Client: The target is a restriction endonuclease from Gammaproteobacteria: MSTNKGKDGEMRVLRLLSHIVEAEENCDVTRHTNTNTADGGADLILEHPQGLLPHLGAVASGEDNIQLPDLSDAQKVKTRIDVKTTENKLGPDVVKKFAGDIRRNPDCDGHVLMGGSDLSNQAKSDFKEIQDAQAEVGKTVVYIPNSGVENLERHYTALPKSSSGDEDLT

The starting nanobody, numbered sequentially, is: QVQLVESGGGLVQVGGSLRLSCVVSGSDFSKNLVGWYRQAPGKRREMVADIDPFGDAAYAGSVKGRFTISRDNAKKTSYLQMNNVKPEDTGVYYCRLLEDRLYWGQGTQVTVSS

Predicted structure:
């Protein structure tokens, strides 16, 4: 087994998304293959029922025994996922670029910044402003740190664990 | 375009072994997540195993220790070695590739006889 820095982080998220789309109904994942960023920034699109993204956010924050609402009649929407493959805090420059990417992707109803250990204090303030502004137009913006990715993996990967009352996803 | 062809399915006795193959065309393969999923009658399709481009494999708890996923990038092929099979392993086994989107094979039937 070998590792490839940067690409390991993107592949980790791709694997997670592929597990999510199999566990949840009416989901699909696509990958834009023309990204050229050195840090592994990927244009990943999750198609999913409206309402799924807050559930993923709750799982990512470590909440146990979460029940997904019935989304069988929900409108299908798109969420763009921006992956950062660092163990460090994400600073204001990252959040500023993320805000620009939101503007460049008006067909997405959700946007996720994923990665890093946390947001820096200024980045948290900037992110909340973006979150609030997007909420005013009916769009959802979420930050998921590396620990949140681990929580999602625990919930959606078929490892032996107690998650949401299930013993095993098989 | 991307195509996946599974083979190696069939009848196998409880406790026996079977090796499935998935040949991929229309993709570089070496940069893709590839996996095996299965569906028993009346049940949802479920993950069995997947393996990333770096050889990092993940398994469903029900098959861990009994099944091994591998890949041969030169042949654009993924293998699923199924050992010590159980009746619960009966189902259609699908290969899946994550490229620009998810691609599925047509499946190969595995039947474990008691």
């Amino acid at each position: 087994m070998s590792t490839n820095k940067g690409k390991d982080g993107e592949m980790r998220v791709l694997r997670l998304l592929s597990h999510i789309v199999e566990a949840e109904e009416n989901c699909d994942v696509t990958r834009h293959t023309n990204t050229n960023t050195a840090d592994g920034g990927a244009d990943l699109i999750l198609e999913h029922p409206q309402g799924l993204l807050p559930h993923l956010g709750a799982v990512a924050s470590g909440e146990d025994n979460i029940q997904l609402p019935d989304l069988s009649d929900a409108q299908k929407v798109k969420t763009r996922i921006d992956v950062k493959t660092t163990e460090n805090k994400l600073g204001p420059d990252v959040v500023k670029k993320f805000a620009g990417d939101i503007r460049r992707n008006p067909d997405c109803d959700g946007h996720v910044l994923m990665g890093g250990s946390d947001l820096s204090n200024q980045a948290k303030s900037d992110f909340k402003e973006i979150q609030d502004a997007q909420a005013e137009v009916g769009k959802t913006v979420v930050y998921i740190p590396n620990s949140g990715v681990e929580n999602l993996e625990r919930h959606y990967t078929a490892l032996p664990k107690s998650s949401s009352g299930d013993e095993d996803l098989t | 375009q991307v195509q996946l062809v599974e083979s190696g399915g069939g009848l196998v006795q409880v406790g026996g072994s079977l090796r499935l193959s998935c040949v991929v065309s229309g993709s570089d393969f070496s940069k893709n997540l590839v996996g095996w999923y299965r569906q028993a009658p009346g049940k949802r399709r479920e993950m069995v195993a997947d393996i990333d481009p770096f050889g990092d494999a993940a398994y469903a708890g029900s098959v861990k220790g009994r099944f091994t996923i591998s890949r041969d990038n030169a042949k654009k092929t993924s293998y699923l070695q199924m050992n010590n099979v159980k009746p619960e392993d009966t189902g259609v086994y699908y290969c899946r590739l994550l490229e620009d989107r998810l691609y599925w094979g047509q499946g190969t039937q595995v039947t474990v006889s008691s």

Consultant: All structures and binding effects here are computed predictions, not experimental measurements.

Client: What's the binding verdict on the nanobody mutations D52Q/D100N?

Consultant: Unfavorable: much weaker predicted binding. In the start, D52 in CDR2 packs against target M11, and D100 in CDR3 makes a backbone hydrogen bond with target R31. The variant has no reliable pose, and those contacts don't explain why. The start remains the working design.

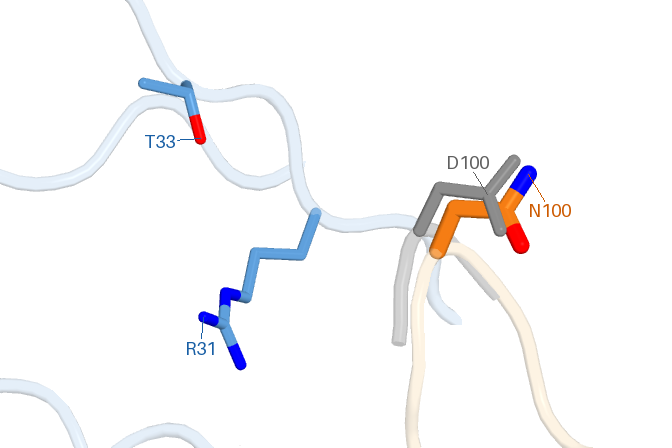
D100N near target R31 and T33, with the old side chain gray, the new one orange and target residues blue. The close-ups each come from a single predicted structure, whose polar contacts are dashed; the text counts only contacts that most of the models share.

Client: Does the D100Y/L102M variant still hold onto the target as well as before?

Consultant: No, it is predicted to hold on less well. Y100 keeps the backbone bond, CDR3 position 102 trades target V29 for V21, and framework M47 gains contact with target H19. Losing V29 may matter, but either mutation could be responsible. Both are dropped.

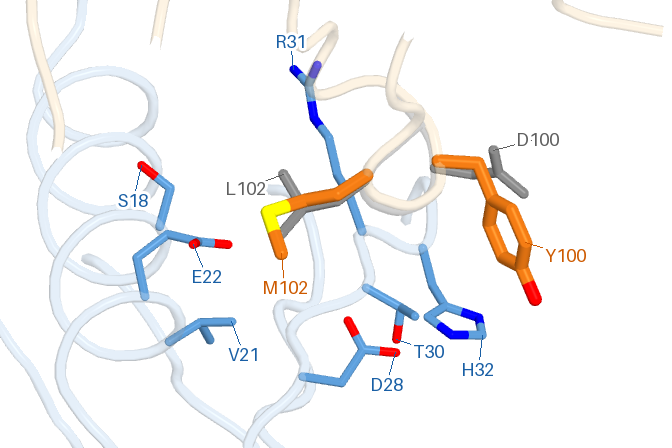
D100Y/L102M with target S18, V21, E22 and R31 among the surrounding residues.

Client: Give me a call on A57Q/R96H: keep, cut, or indifferent?

Consultant: Cut; predicted binding worsens sharply, with no dependable pose. A57 in CDR2 only grazes target R15, whereas R96 in CDR3 hydrogen-bonds to the side chain and backbone of target S18. Histidine may be too short for that, though the pair isn't separated.

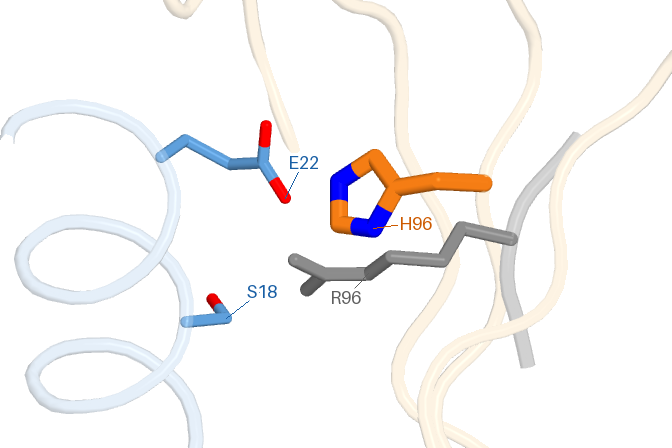
R96H beside target S18 and E22.

Client: Any binding benefit from D52Q/L98F?

Consultant: Yes, a predicted benefit. Q52 keeps the packing on target M11, adds a hydrogen bond to its backbone and reaches target R15. In CDR3, F98 extends leucine's contact with target L14 to V29 as well. A longer polar side chain and a broader hydrophobic one could both help. This becomes the working design.

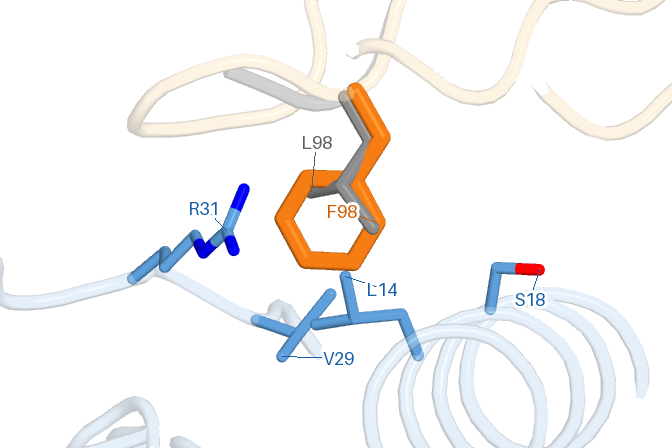
L98F among target L14, S18, V29 and R31.

Client: What's the verdict on P53V?

Consultant: Unfavorable: far weaker modelled binding and no trustworthy pose. P53 rests against target M11. Valine is also hydrophobic, so proline's rigid ring may be needed to shape CDR2. Proline stays.

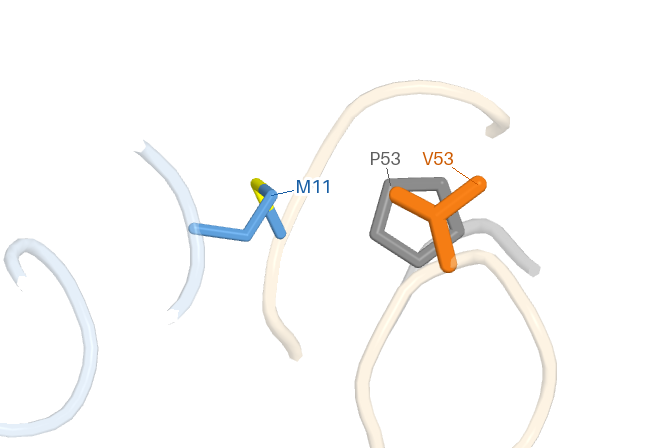
P53V next to target M11.

Client: Does E99D/D100N hold on as well as the working design?

Consultant: Yes, and even better, by prediction. CDR3 position 99 only brushes target R31 before and after, and N100 retains the backbone bond. R96 gains packing on target S18, but the contacts offer little further explanation. Both mutations carry forward.

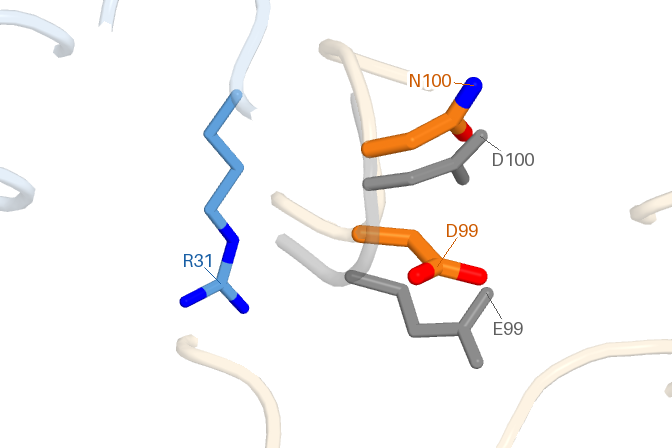
E99D/D100N alongside target R31.

Client: Keep, cut, or indifferent on A58N/R96L?

Consultant: Cut; computed binding falls steeply and no credible pose emerges. A58 in CDR2 hardly meets target R15, while leucine cannot make R96's side-chain hydrogen bonds to target S18. Both rounds replacing R96 fare badly, which suggests it matters, though each includes another mutation.

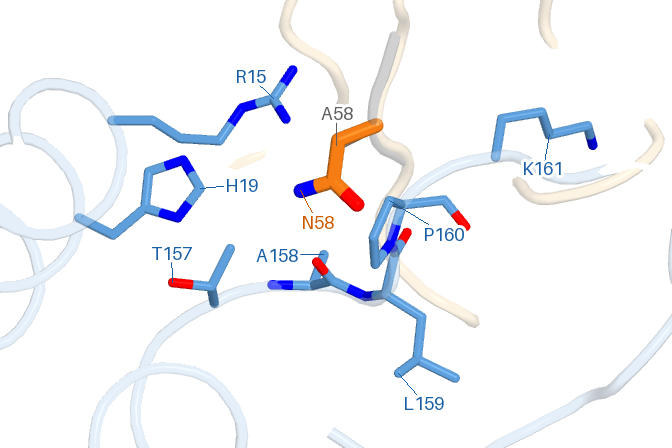
A58N laid onto the earlier design's pose, near target R15, H19 and T157 to K161.

Client: Any benefit from D99H?

Consultant: None. It's a predicted liability, so D99 stays. Either residue makes only marginal contact with target R31. An acid may be more comfortable near that positive charge, but the contacts don't settle it.

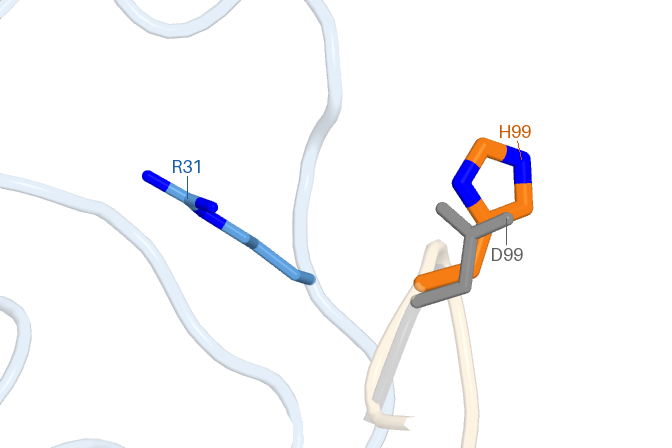
D99H near target R31.

Client: What's the verdict on F98Q?

Consultant: Unfavorable: much weaker predicted binding, without a reliable pose. In the working design, F98 lies against target L14, S18, V29 and R31. Leucine also supports a pose here, so this patch probably needs a hydrophobic partner. F98 stays.

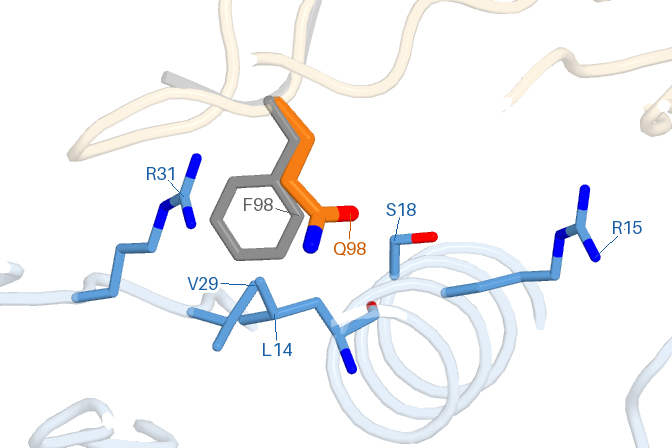
F98Q laid onto the earlier design's pose, among target L14, R15, S18, V29 and R31.

Client: Does L102M alone hold on as well?

Consultant: No, it is modelled as holding far less well, with no convincing pose, and is dropped. L102 packs against target V29, and its branched shape may fit better than flexible methionine. That agrees with the V29 contact lost in the second round.

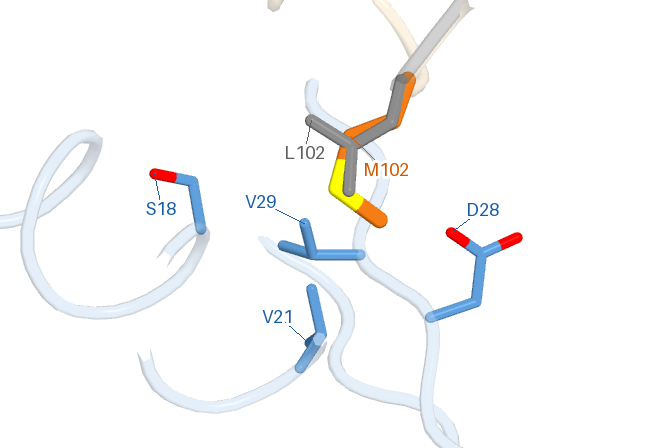
L102M laid onto the earlier design's pose, near target S18, V21, D28 and V29.

Client: Your call on D50N/L102V?

Consultant: Cut; predicted binding worsens greatly, leaving no dependable pose. D50 in CDR2 forms a salt bridge with target R15 and a hydrogen bond with target H19. Asparagine removes the charge, while valine shortens position 102's reach toward target V29. Either could be costly.

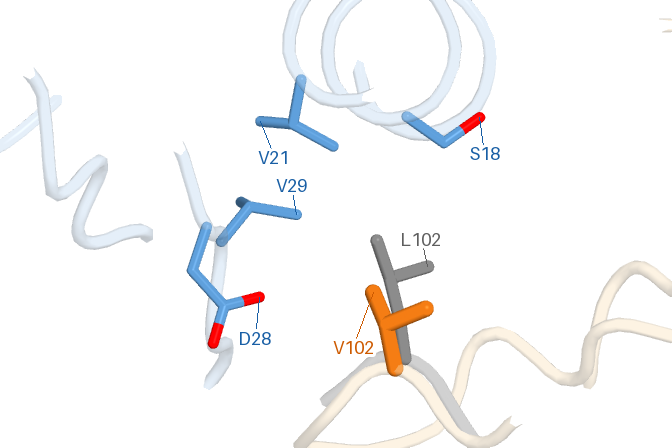
L102V laid onto the earlier design's pose, near target S18, V21, D28 and V29.

Client: Any benefit from L33Q/D56A?

Consultant: None. The pair is a major predicted liability, has no trustworthy pose and is discarded. L33 in CDR1 packs on target R15, which D56 in CDR2 holds through a salt bridge and a backbone hydrogen bond. The mutations remove a hydrophobic side chain and a charge around that arginine at once, so neither can be singled out.

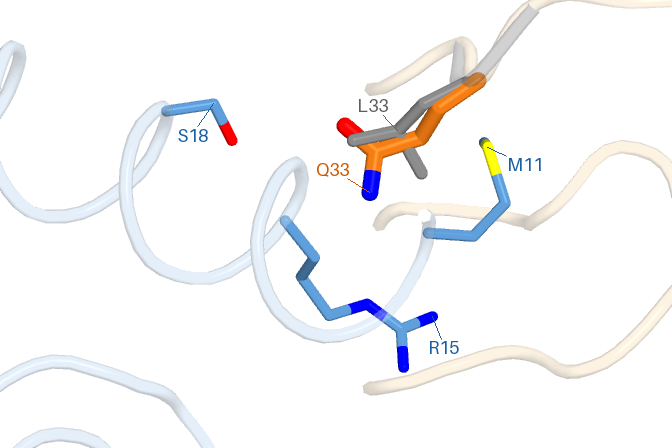
L33Q laid onto the earlier design's pose, beside target M11, R15 and S18.

Client: What's the verdict on the reversion N100D?

Consultant: Indifferent: no real change in predicted binding. The bond to target R31 runs between backbones and survives, while L102 adds contact with target V21. This hints that E99D contributes more of the sixth round's gain. The working design keeps N100.

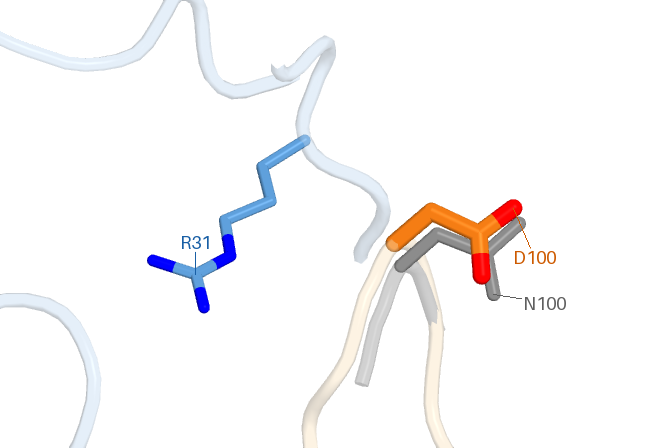
N100D beside target R31.

Client: Does A58I hold on as well?

Consultant: Yes, and the prediction is that it holds better. Where alanine scarcely reaches target R15, isoleucine packs against both R15 and H19. It plausibly fills spare room along the arginine's nonpolar stem and the histidine ring. I58 joins the working design.

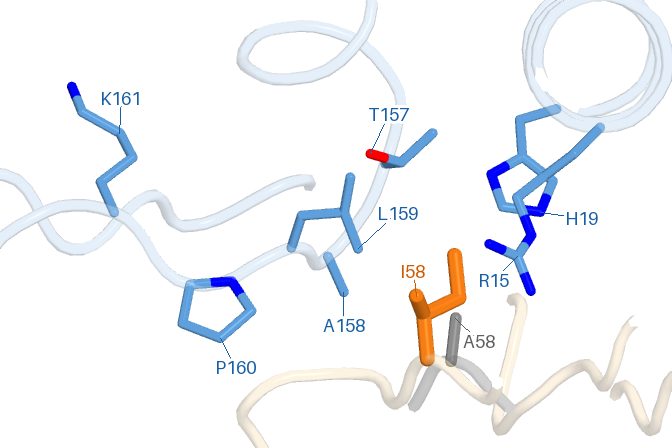
A58I near target R15, H19 and T157 to K161.

Client: Keep, cut, or indifferent on D50E?

Consultant: Cut; modelled binding worsens sharply. E50 preserves the contacts with target R15 and H19, but the pose shifts. Nanobody N32 loses its hydrogen bond to target R31, Y37 its packing on target E22, and R44 its bond to the backbone of target A23. New contacts from F54 to target K7 and L102 to target S18 don't compensate. The extra methylene seems to displace the nanobody.

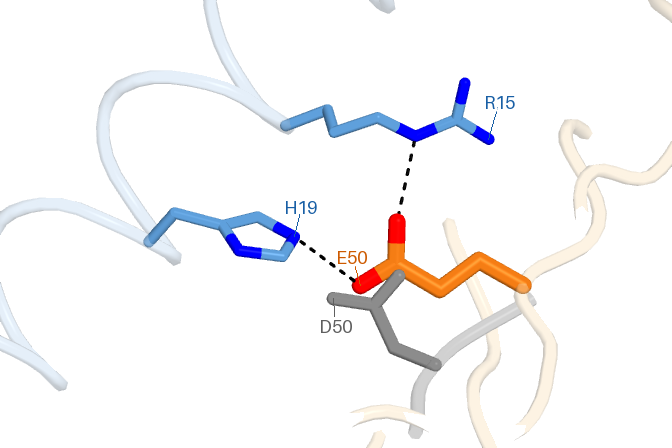
D50E with target R15 and H19.

Client: Any benefit from D56Q?

Consultant: No benefit and no harm predicted. Q56 retains the backbone hydrogen bond to target R15 and replaces the salt bridge with another hydrogen bond. A neutral polar partner apparently suffices here. The working design keeps D56.

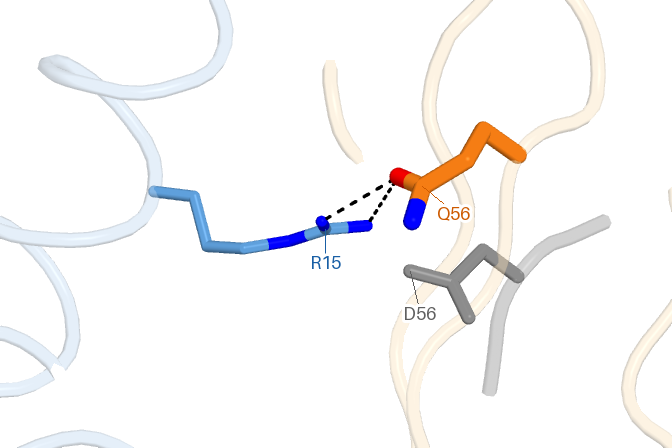
D56Q next to target R15.

Client: What's the verdict on L33E/N100G?

Consultant: Unfavorable: far weaker predicted binding and no credible pose, so both are dropped. Glutamate puts a charge where L33 packs against target R15, and glycine may loosen the backbone that bonds to target R31. Both polar replacements of L33 fare badly, but neither comes alone.

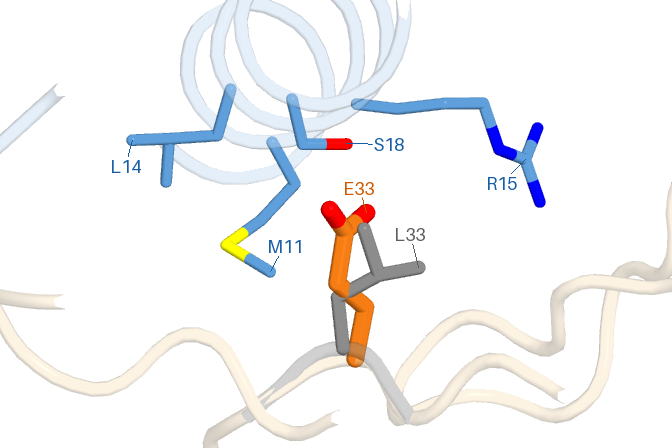
L33E laid onto the earlier design's pose, near target M11, L14, R15 and S18.

Client: Which design comes out best overall?

Consultant: The one carrying D52Q/A58I/L98F/E99D/D100N, with a confidently modelled interface and far better predicted binding than the start: QVQLVESGGGLVQVGGSLRLSCVVSGSDFSKNLVGWYRQAPGKRREMVADIQPFGDAIYAGSVKGRFTISRDNAKKTSYLQMNNVKPEDTGVYYCRLFDNRLYWGQGTQVTVSS

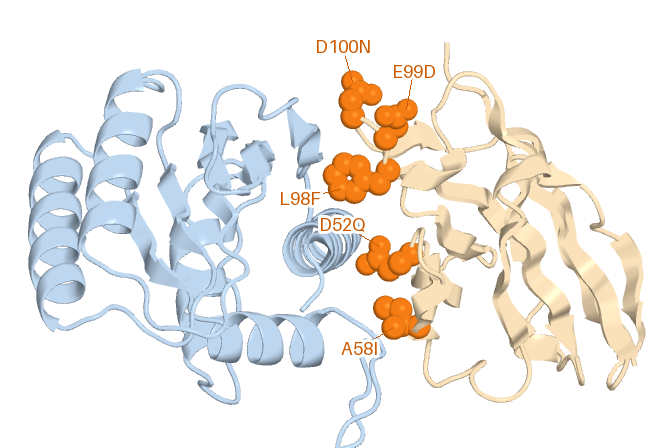
The final complex, with the target pale blue, the nanobody pale orange and side chains that differ from the start as orange spheres.

Client: What does this target want from a binder?

Consultant: The predictions favor surrounding target R15, on its helix, with both polar and hydrophobic partners: a short acid at nanobody position 50, aspartate or glutamine at 56, and packing from L33, Q52 and I58. P53 and F54 cover target M11. On the neighboring strand, target V29 suits hydrophobic F98 and L102, with F98 also covering target L14.

R96 supplies hydrogen bonds to target S18, and framework Y37, R44, R45 and W104 gather around target E22. Near target R31, the predictions favor aspartate at 99 and accept asparagine or aspartate at 100, where the backbone makes the bond.

They disfavor lengthening D50, valine at 53, glutamine at 98, histidine at 99 and methionine at 102. Replacing R96 or making L33 polar also looks risky, though that evidence comes only from paired mutations.